# Mutating a nanobody against an HTH luxR-type domain

The target was an HTH luxR-type domain-containing protein from Flavobacteriales.

Target sequence: MGLIKDKENVIKQKNLERDKLKQKLNVAFDEVISLAKENDASFLIRFQEVYPKVCEKLLEVNPKLVNTELSLCAMIWLNFSSKNIAQYTHVQPKTVQTKKYRLRKKLDLPEGTNLYVWIKNL

Starting nanobody, numbered sequentially along the chain: EVQLVESGGGQVETGGSLRLSCQASGSTSSINWMAWFRQRPGKEREFVATIIIETGKTTYGSSVKGRFTISRDNAKSTVYLQMNSLKPEDTAVYYCYAMLYNGNSWGQGTQVTVSS

Folding the sequences together gives this model.
């Protein structure tokens, strides 16, 4: 009886710790999404704080990527469509498509590579 | 604009230690995070370590975790890379990187050579 209670308490504590971590990640994700939708100038910085590996990997691929290109990659990583990105950044959808085309070239992606899949797998 | 100058590179034997410094000048209060990257001979640039300037939170590349430590001295606008248990595979040019609110900057690099 006592050993079973001790194991149950350990499981409860681990579950509580996991739930607290999940809540923090959800709050941070929501904040990053809101900054992107607002076209907030702090979007890229906050994205880097929450998801550091994305920019780190991108700069390995091309160290010449500038902040506006990294921001576009971050929005693609968050799975925003060209229509959404155009709306949030106050440009035409055609402009976003041109930026994606240039981004593919700067990342040296093979023909036929899906940009969204490639960025998500960083 | 921010300028970055690396120092502390040199030659060291396997198992040895080196400490790199990266001093920032210019609009240093605008720096949000700094990082070390390296480029080994014949290889692409590789992420080494990052530090968030305001919080001190760090991340490391898998090949250096447990051996290298990034740290900061905000009063001197300087970040450091303490490199311990060095291996020949650590031979590279080490570059400092800073991301600011409206831009980013690279240093010119410092050579680290680890001999057998």
């Amino acid at each position: 009886m006592g050993l079973i209670k001790d194991k149950e308490n350990v499981i409860k504590q681990k579950n509580l710790e996991r739930d607290k971590l999940k809540q923090k990640l959800n709050v941070a994700f929501d904040e990053v999404i809101s900054l992107a939708k607002e076209n907030d100038a702090s979007f890229l910085i906050r994205f880097q704080e929450v998801y550091p590996k994305v920019c780190e990997k991108l700069l390995e691929v091309n160290p010449k990527l500038v902040n506006t290109e990294l921001s576009l990659c971050a929005m693609i990583w968050l799975n925003f469509s060209s229509k959404n990105i155009a709306q949030y950044t106050h440009v035409q959808p055609k402009t976003v498509q041109t930026k994606k085309y240039r981004l593919r070239k700067k990342l040296d992606l093979p023909e036929g590579t899906n940009l969204y899949v490639w960025i998500k797998n960083l | 604009e921010v300028q970055l100058v690396e120092s502390g590179g040199g030659q060291v034997e396997t198992g040895g230690s080196l400490r790199l410094s990266c001093q920032a000048s210019g609009s240093t209060s605008s720096i949000n995070w700094m990082a070390w990257f390296r480029q080994r001979p014949g290889k692409e640039r590789e992420f080494v370590a990052t530090i968030i300037i305001e919080t001190g939170k760090t991340t490391y590349g898998s090949s250096v975790k447990g051996r290298f430590t990034i740290s900061r001295d905000n009063a001197k606008s300087t970040v450091y890379l303490q490199m311990n248990s060095l291996k020949p595979e650590d031979t590279a040019v080490y570059y400092c990187y800073a991301m600011l609110y409206n831009g980013n900057s690279w240093g010119q690099g410092t050579q680290v050579t680890v001999s057998s």

All structures and outcomes here were predicted by computation, and none was measured experimentally.

## Step 1: I52A, Y97D and N104G

In the binder, Ile52 of CDR2 lay against target Glu49, while in CDR3 Tyr97 touched target Leu59 and Asn104 hydrogen-bonded to target Asn67 and the Leu65 backbone. With I52A, Y97D and N104G, the design ranked far worse and was set aside. No reliable binding geometry emerged, perhaps because all three side chains had been shortened at once.

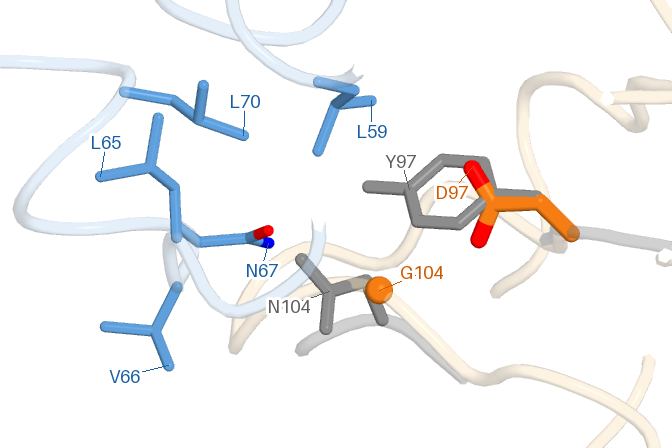
N104G and Y97D overlaid on the earlier pose near target Leu59, Leu65 and Asn67, with old side chains gray, new ones orange and target residues blue. Each close-up shows one of several predicted models, with close polar atoms joined by dashes; the text goes by what most predictions agree on, which may be fewer bonds.

## Step 2: W33F, Y101F and N104R

These mutations replaced Trp33 in CDR1, which rested on target Gln48, Tyr101 in CDR3, which covered target Ala41 and Ser42, and the hydrogen-bonding Asn104. The variant was far inferior by the score. It could not be placed confidently on the target, and no single mutation could be blamed.

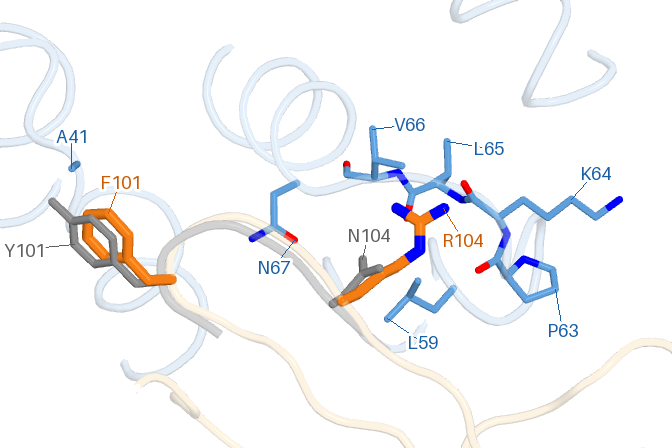
Y101F and N104R overlaid on the earlier pose near target Ala41 and Asn67.

## Step 3: T50Y, L100T and G103N

Thr50 in CDR2 hydrogen-bonded to target Glu56, and the CDR3 backbone at Leu100 and Gly103 bonded to target Asn67. Mutating all three was predicted to destabilize the complex greatly. The backbone bonds survived, but Tyr50 leaned on target Pro52, and both it and binder Thr59 lacked bonds to Glu56. The bulky ring may have disrupted this polar patch.

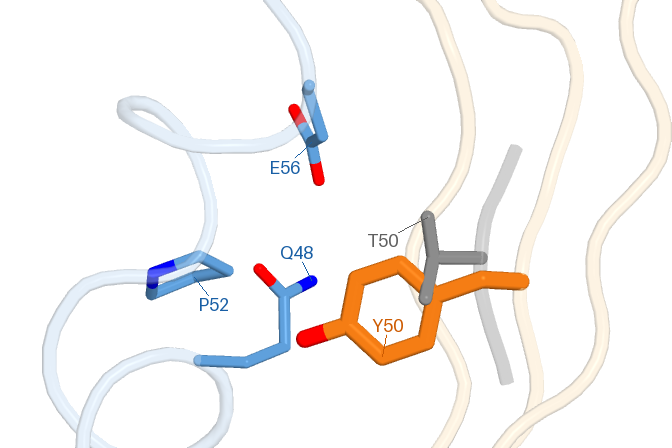
T50Y beside target Gln48, Pro52 and Glu56.

## Step 4: L100V

L100V alone shortened Leu100, whose backbone bonded to target Asn67. The result ranked far worse. The bond persisted, so the contacts did not explain the loss. One possibility is that valine, which branches at its beta carbon, suited the loop's conformation poorly.

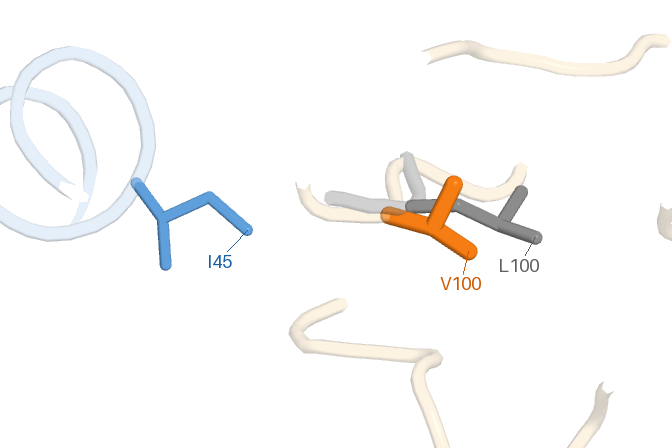
L100V with target Ile45.

## Step 5: Y97F

Y97F removed the hydroxyl from Tyr97, which sat against target Leu59. This variant ranked better and became the working design. Phe97 kept the contact, although binder Met99 lost its own with target Ile45. A purely nonpolar ring probably suited the leucine better, since burying a hydroxyl without a partner is costly.

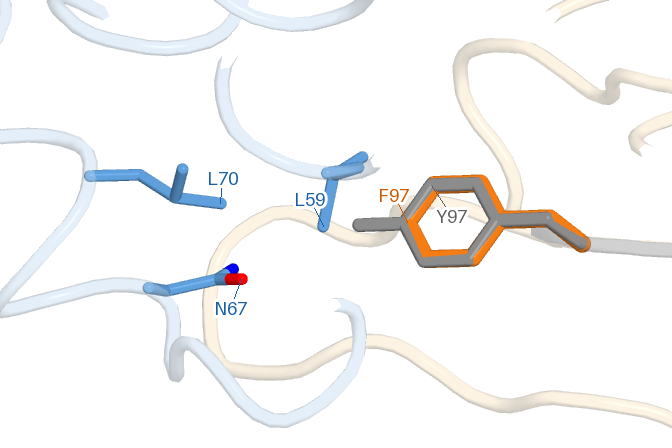
Y97F among target Leu59, Asn67 and Leu70.

## Step 6: N104K

N104K put a long, charged side chain where Asn104 had bonded to target Leu65 and Asn67. The variant was expected to be a much weaker binder than the working design. Its placement was uncertain, plausibly because lysine cannot both donate and accept hydrogen bonds as the short amide did.

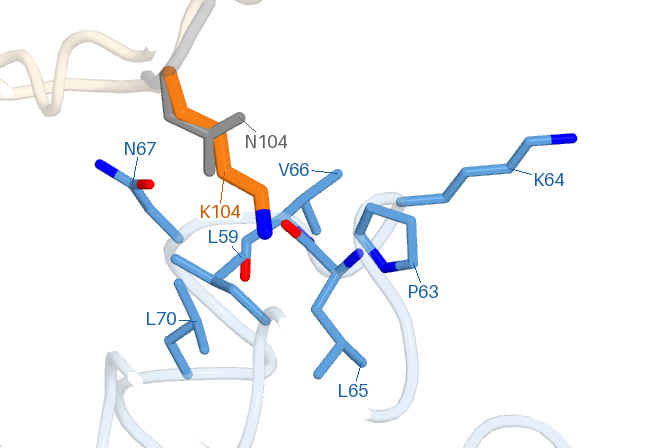
N104K overlaid on the earlier pose near target Lys64, Leu65 and Asn67.

## Step 7: T50S, M99L and Y101M

Thr50 bonded to target Glu56, and Met99 in CDR3 touched target Leu44. Tyr101 lay across target Ala41, Ser42 and Ile45, with a backbone bond to Asn67. Together, T50S, M99L and Y101M were predicted to stabilize the complex, and all three entered the working design.

Ser50 only grazed target Glu56, which binder Trp33 now contacted. Leu99 met target Ile45 and Gln48, while Met101 retained the contacts with target Ala41, Ser42 and Asn67. Improved packing may have outweighed the lost hydrogen bond, though this step could not apportion the credit.

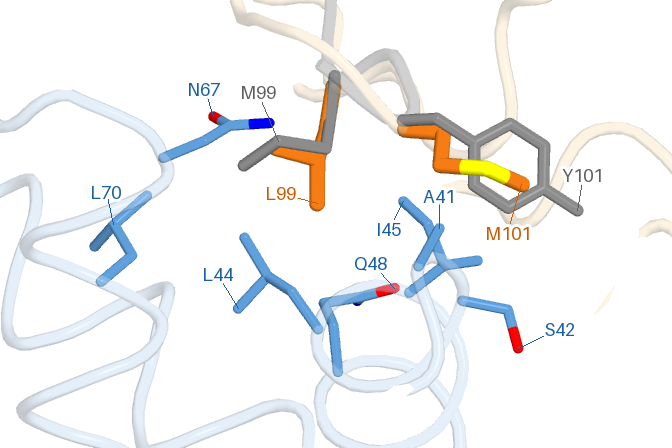
Y101M and M99L near target Ala41, Ser42, Leu44, Ile45 and Gln48.

## Step 8: F97I, M101L and G103N

Phe97 touched target Leu59, Met101 spanned target Ala41 and Ser42, and Gly103 bonded to target Asn67. Their joint replacement was far inferior by the score. Ile97 still reached Leu59 and the backbone bonds held, but Leu101 lost target Ala41 and Trp33 lost target Glu56, suggesting looser packing.

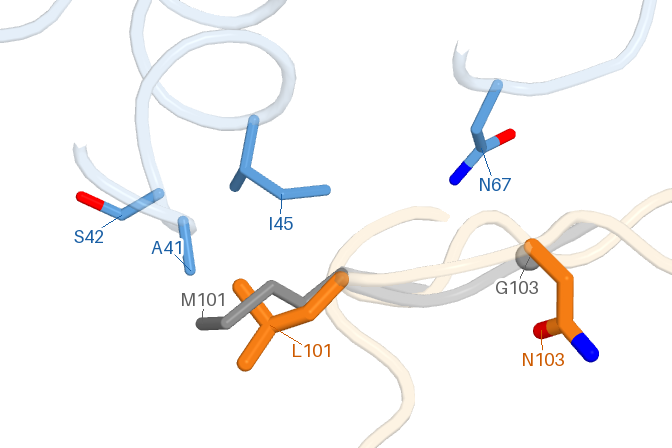
M101L and G103N near target Ala41, Ser42 and Asn67.

## Step 9: K57H, G103Q and N104M

Lys57 in CDR2 only brushed target Glu49, whereas Gly103 and Asn104 tied CDR3 to target Asn67. The triple mutant ranked far worse. His57 made no consistent contact, Gln103 lost the backbone bond, and Met104 lay against target Leu65, Val66, Asn67 and Leu70. Added packing apparently did not make up for the missing hydrogen bonds.

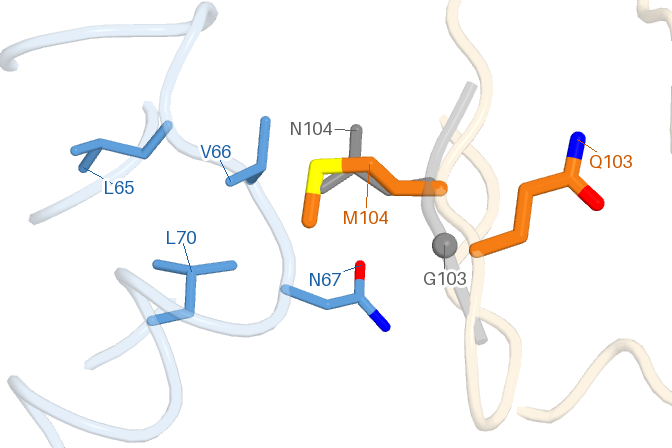
N104M and G103Q beside target Leu65, Val66, Asn67 and Leu70.

## Step 10: N104A

N104A trimmed away the amide that bonded to target Leu65 and Asn67. A weaker binder was predicted. Ala104 made neither bond and scarcely reached Asn67, which pointed to a contribution from the amide itself.

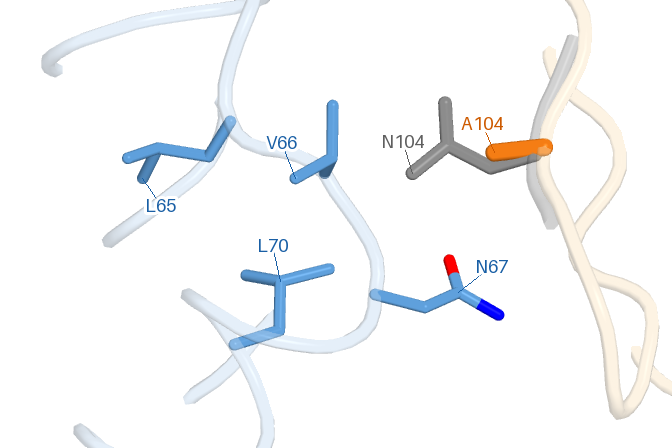
N104A beside target Leu65 and Asn67.

## Step 11: S50T

S50T restored threonine where Ser50 lightly touched target Glu56. It ranked worse, so serine stayed. Thr50 did not recover its hydrogen bond, and Trp33 lost its contact with Glu56, although Leu99 gained one with target Leu44. The smaller serine may have left room for Trp33 to settle against the target.

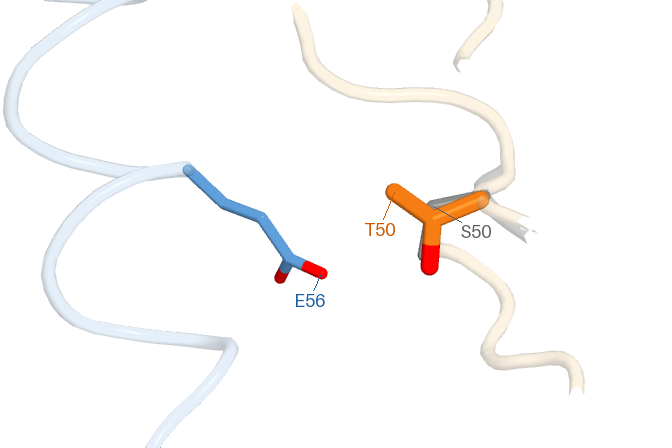
S50T next to target Glu56.

## Step 12: N104G

N104G removed the whole side chain that linked Asn104 to target Leu65 and Asn67. This was predicted to destabilize the complex severely. Gly104 hardly touched Asn67, and neighboring Gly103 also lost its backbone bond to that residue. Consecutive glycines may have made the loop too flexible, which would explain a larger penalty than with alanine.

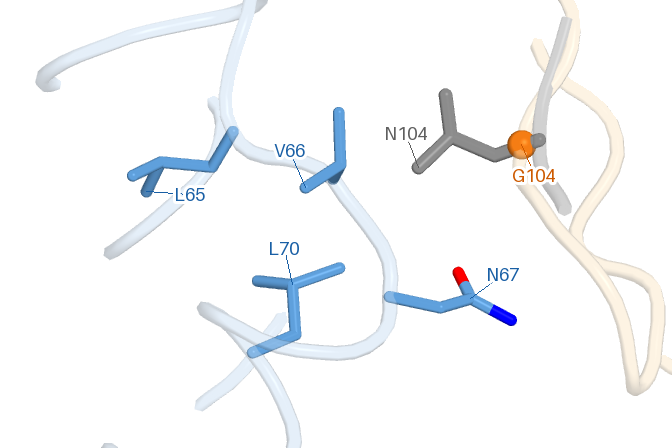
N104G beside target Leu65 and Asn67.

## Step 13: N32Q, W33F and N104Y

In CDR1, Asn32 touched target Ile45 and Trp33 spanned target Gln48, Glu56 and Leu59. Mutating both along with the hydrogen-bonding Asn104 gave a design that ranked far worse. No dependable pose was found. Losing Asn104 might have been enough, so the effects of the CDR1 mutations remained unresolved.

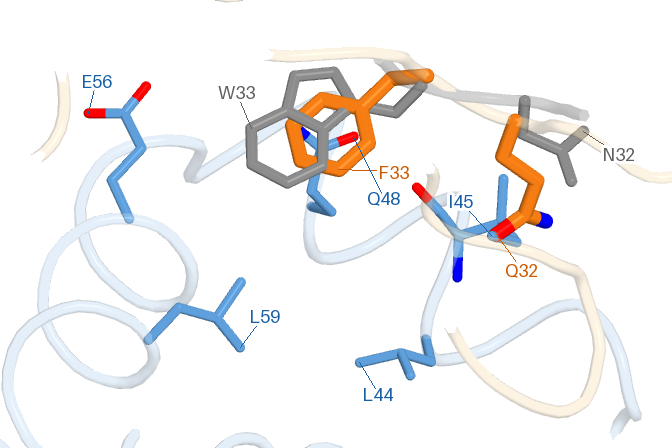
W33F and N32Q overlaid on the earlier pose near target Ile45, Gln48 and Glu56.

## Step 14: L99M

L99M returned methionine to the place where Leu99 met target Ile45 and Gln48. The ranking was essentially unchanged, and the working design kept leucine. Met99 touched target Leu44 and Ile45, so either medium-sized nonpolar residue seemed to fit, and M99L probably contributed little in step 7.

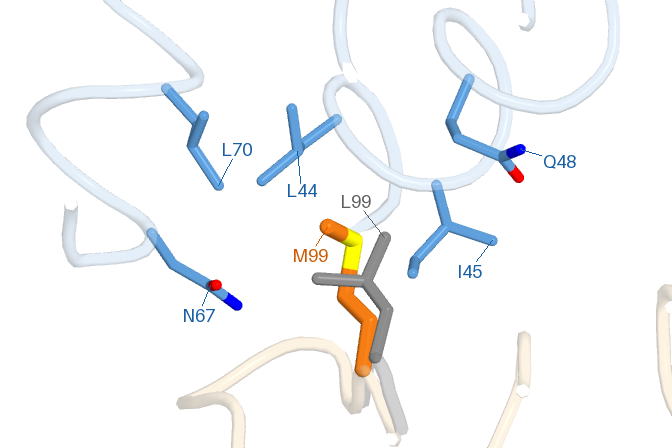
L99M against target Leu44, Ile45 and Gln48.

## Step 15: F97Y, L100I and N102I

Within CDR3, Phe97 rested on target Leu59, the Leu100 backbone bonded to target Asn67, and Asn102 skimmed that same asparagine. By the score, the triple mutant was far inferior. Those contacts remained, but Met101 lost its backbone bond to Asn67. The restored hydroxyl and another beta-branched residue at position 100 were both plausible causes, given steps 4 and 5.

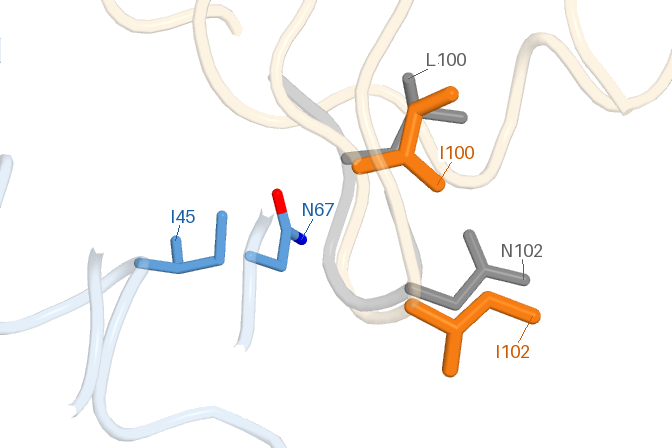
L100I and N102I with target Ile45 and Asn67.

## Step 16: N102Y

N102Y placed an aromatic ring where Asn102 had only marginal contact with target Asn67. The variant ranked about level with the working design and was not carried forward. Tyr102 reached target Ala41, but this extra contact seemed to bring no net benefit.

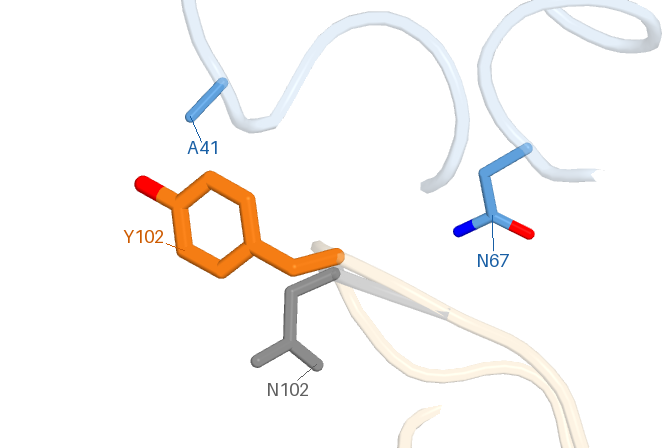
N102Y near target Ala41 and Asn67.

## Step 17: I52L, L99W and G103S

Ile52 contacted target Glu49, Leu99 lay on target Ile45 and Gln48, and Gly103 bonded to target Asn67. After all three were mutated, a much weaker binder was expected. Leu52 and Ser103 preserved the old contacts, while Trp99 touched target Leu44, Ile45, Gln48, Cys55 and Asn67 and hydrogen-bonded to the last. These contacts did not explain the decline, though the large indole or the loss of glycine may have strained CDR3.

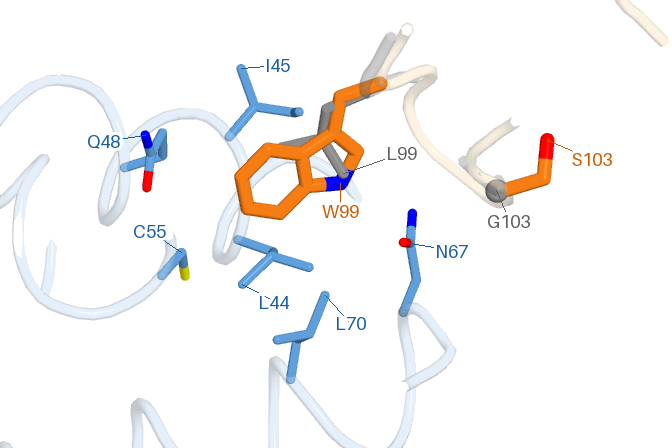
L99W and G103S among target Leu44, Gln48, Cys55 and Asn67.

## Step 18: W33Y, F97Y and L99F

These mutations altered residues with overlapping partners: Trp33 shared target Leu59 with Phe97 and target Gln48 with Leu99. The combination ranked far worse. No trustworthy arrangement of the complex resulted, perhaps because new hydroxyls and reshaped rings disturbed a closely fitted cluster.

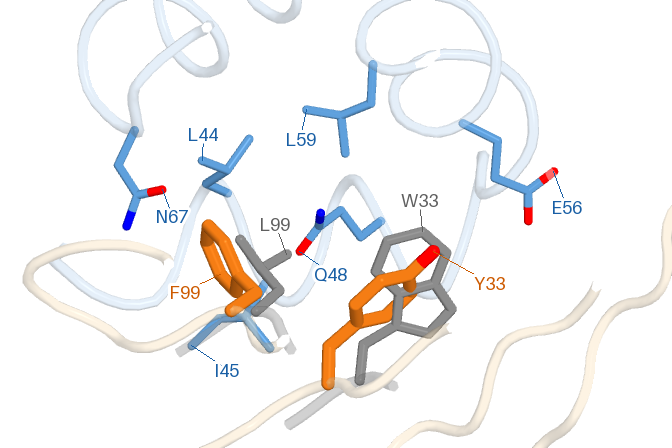
L99F and W33Y overlaid on the earlier pose near target Ile45, Gln48 and Leu59.

## Step 19: W33M, F97Y and G103M

Trp33 bridged target Gln48, Glu56 and Leu59, Phe97 also touched Leu59, and Gly103 bonded to target Asn67. Replacing them was predicted to destabilize the complex greatly. Tyr97 and Met103 kept their contacts, but Met33 held only Gln48. The binder shifted, with Ile52 leaving target Glu49 and Thr59 losing its bond to target Glu56. The broad indole may have helped set the binder's orientation.

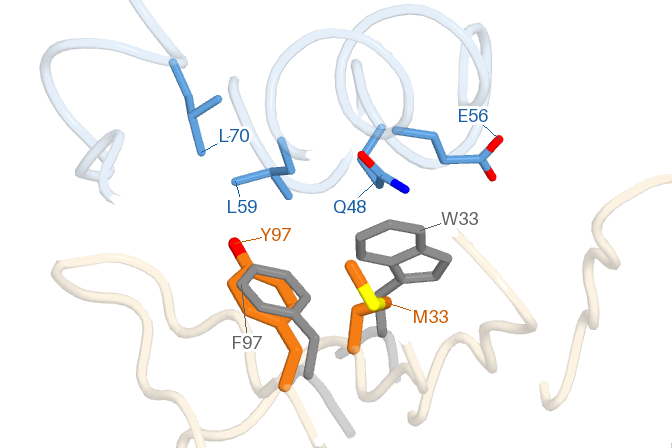
W33M and F97Y near target Gln48, Glu56 and Leu59.

## The final design: T50S, Y97F, M99L and Y101M

The working design from step 7 was the best overall. It ranked far better than the start, and its interface was predicted with confidence.

Final sequence: EVQLVESGGGQVETGGSLRLSCQASGSTSSINWMAWFRQRPGKEREFVASIIIETGKTTYGSSVKGRFTISRDNAKSTVYLQMNSLKPEDTAVYYCFALLMNGNSWGQGTQVTVSS

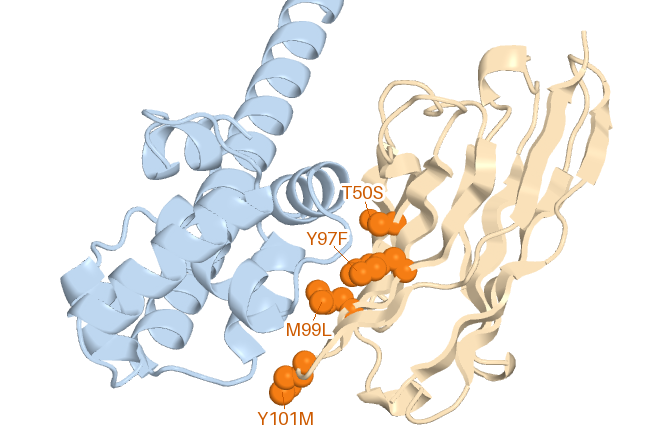
The final complex, with the target pale blue, the binder pale orange and the side chains changed from the start as orange spheres.

## What the predictions favored against this target

The modelled interface relied on CDR3 hydrogen bonds to target Asn67, made by the backbone at positions 100, 101 and 103 and by Asn104, which also bonded to the target's Leu65 backbone. The predictions favored asparagine at 104 and leucine at 100. Glycine at 103 and tryptophan at 33 were the safest choices, although neither was mutated alone.

Against the target's helices, the favored binder offered the broad ring of Trp33, a small serine at 50, phenylalanine at 97, and leucine or methionine at 99. Met101 fitted, but its benefit was never isolated. Asn32, Ile52 and Thr59 added contacts, while framework residues Phe37, Arg45, Phe47 and Trp106, never varied, covered the region around target Leu59, Glu60 and Pro63.

The predictions argued against replacing the amide at 104, beta branching at 100 and a hydroxyl at 97. They also gave no reward for merely adding contacts with larger side chains.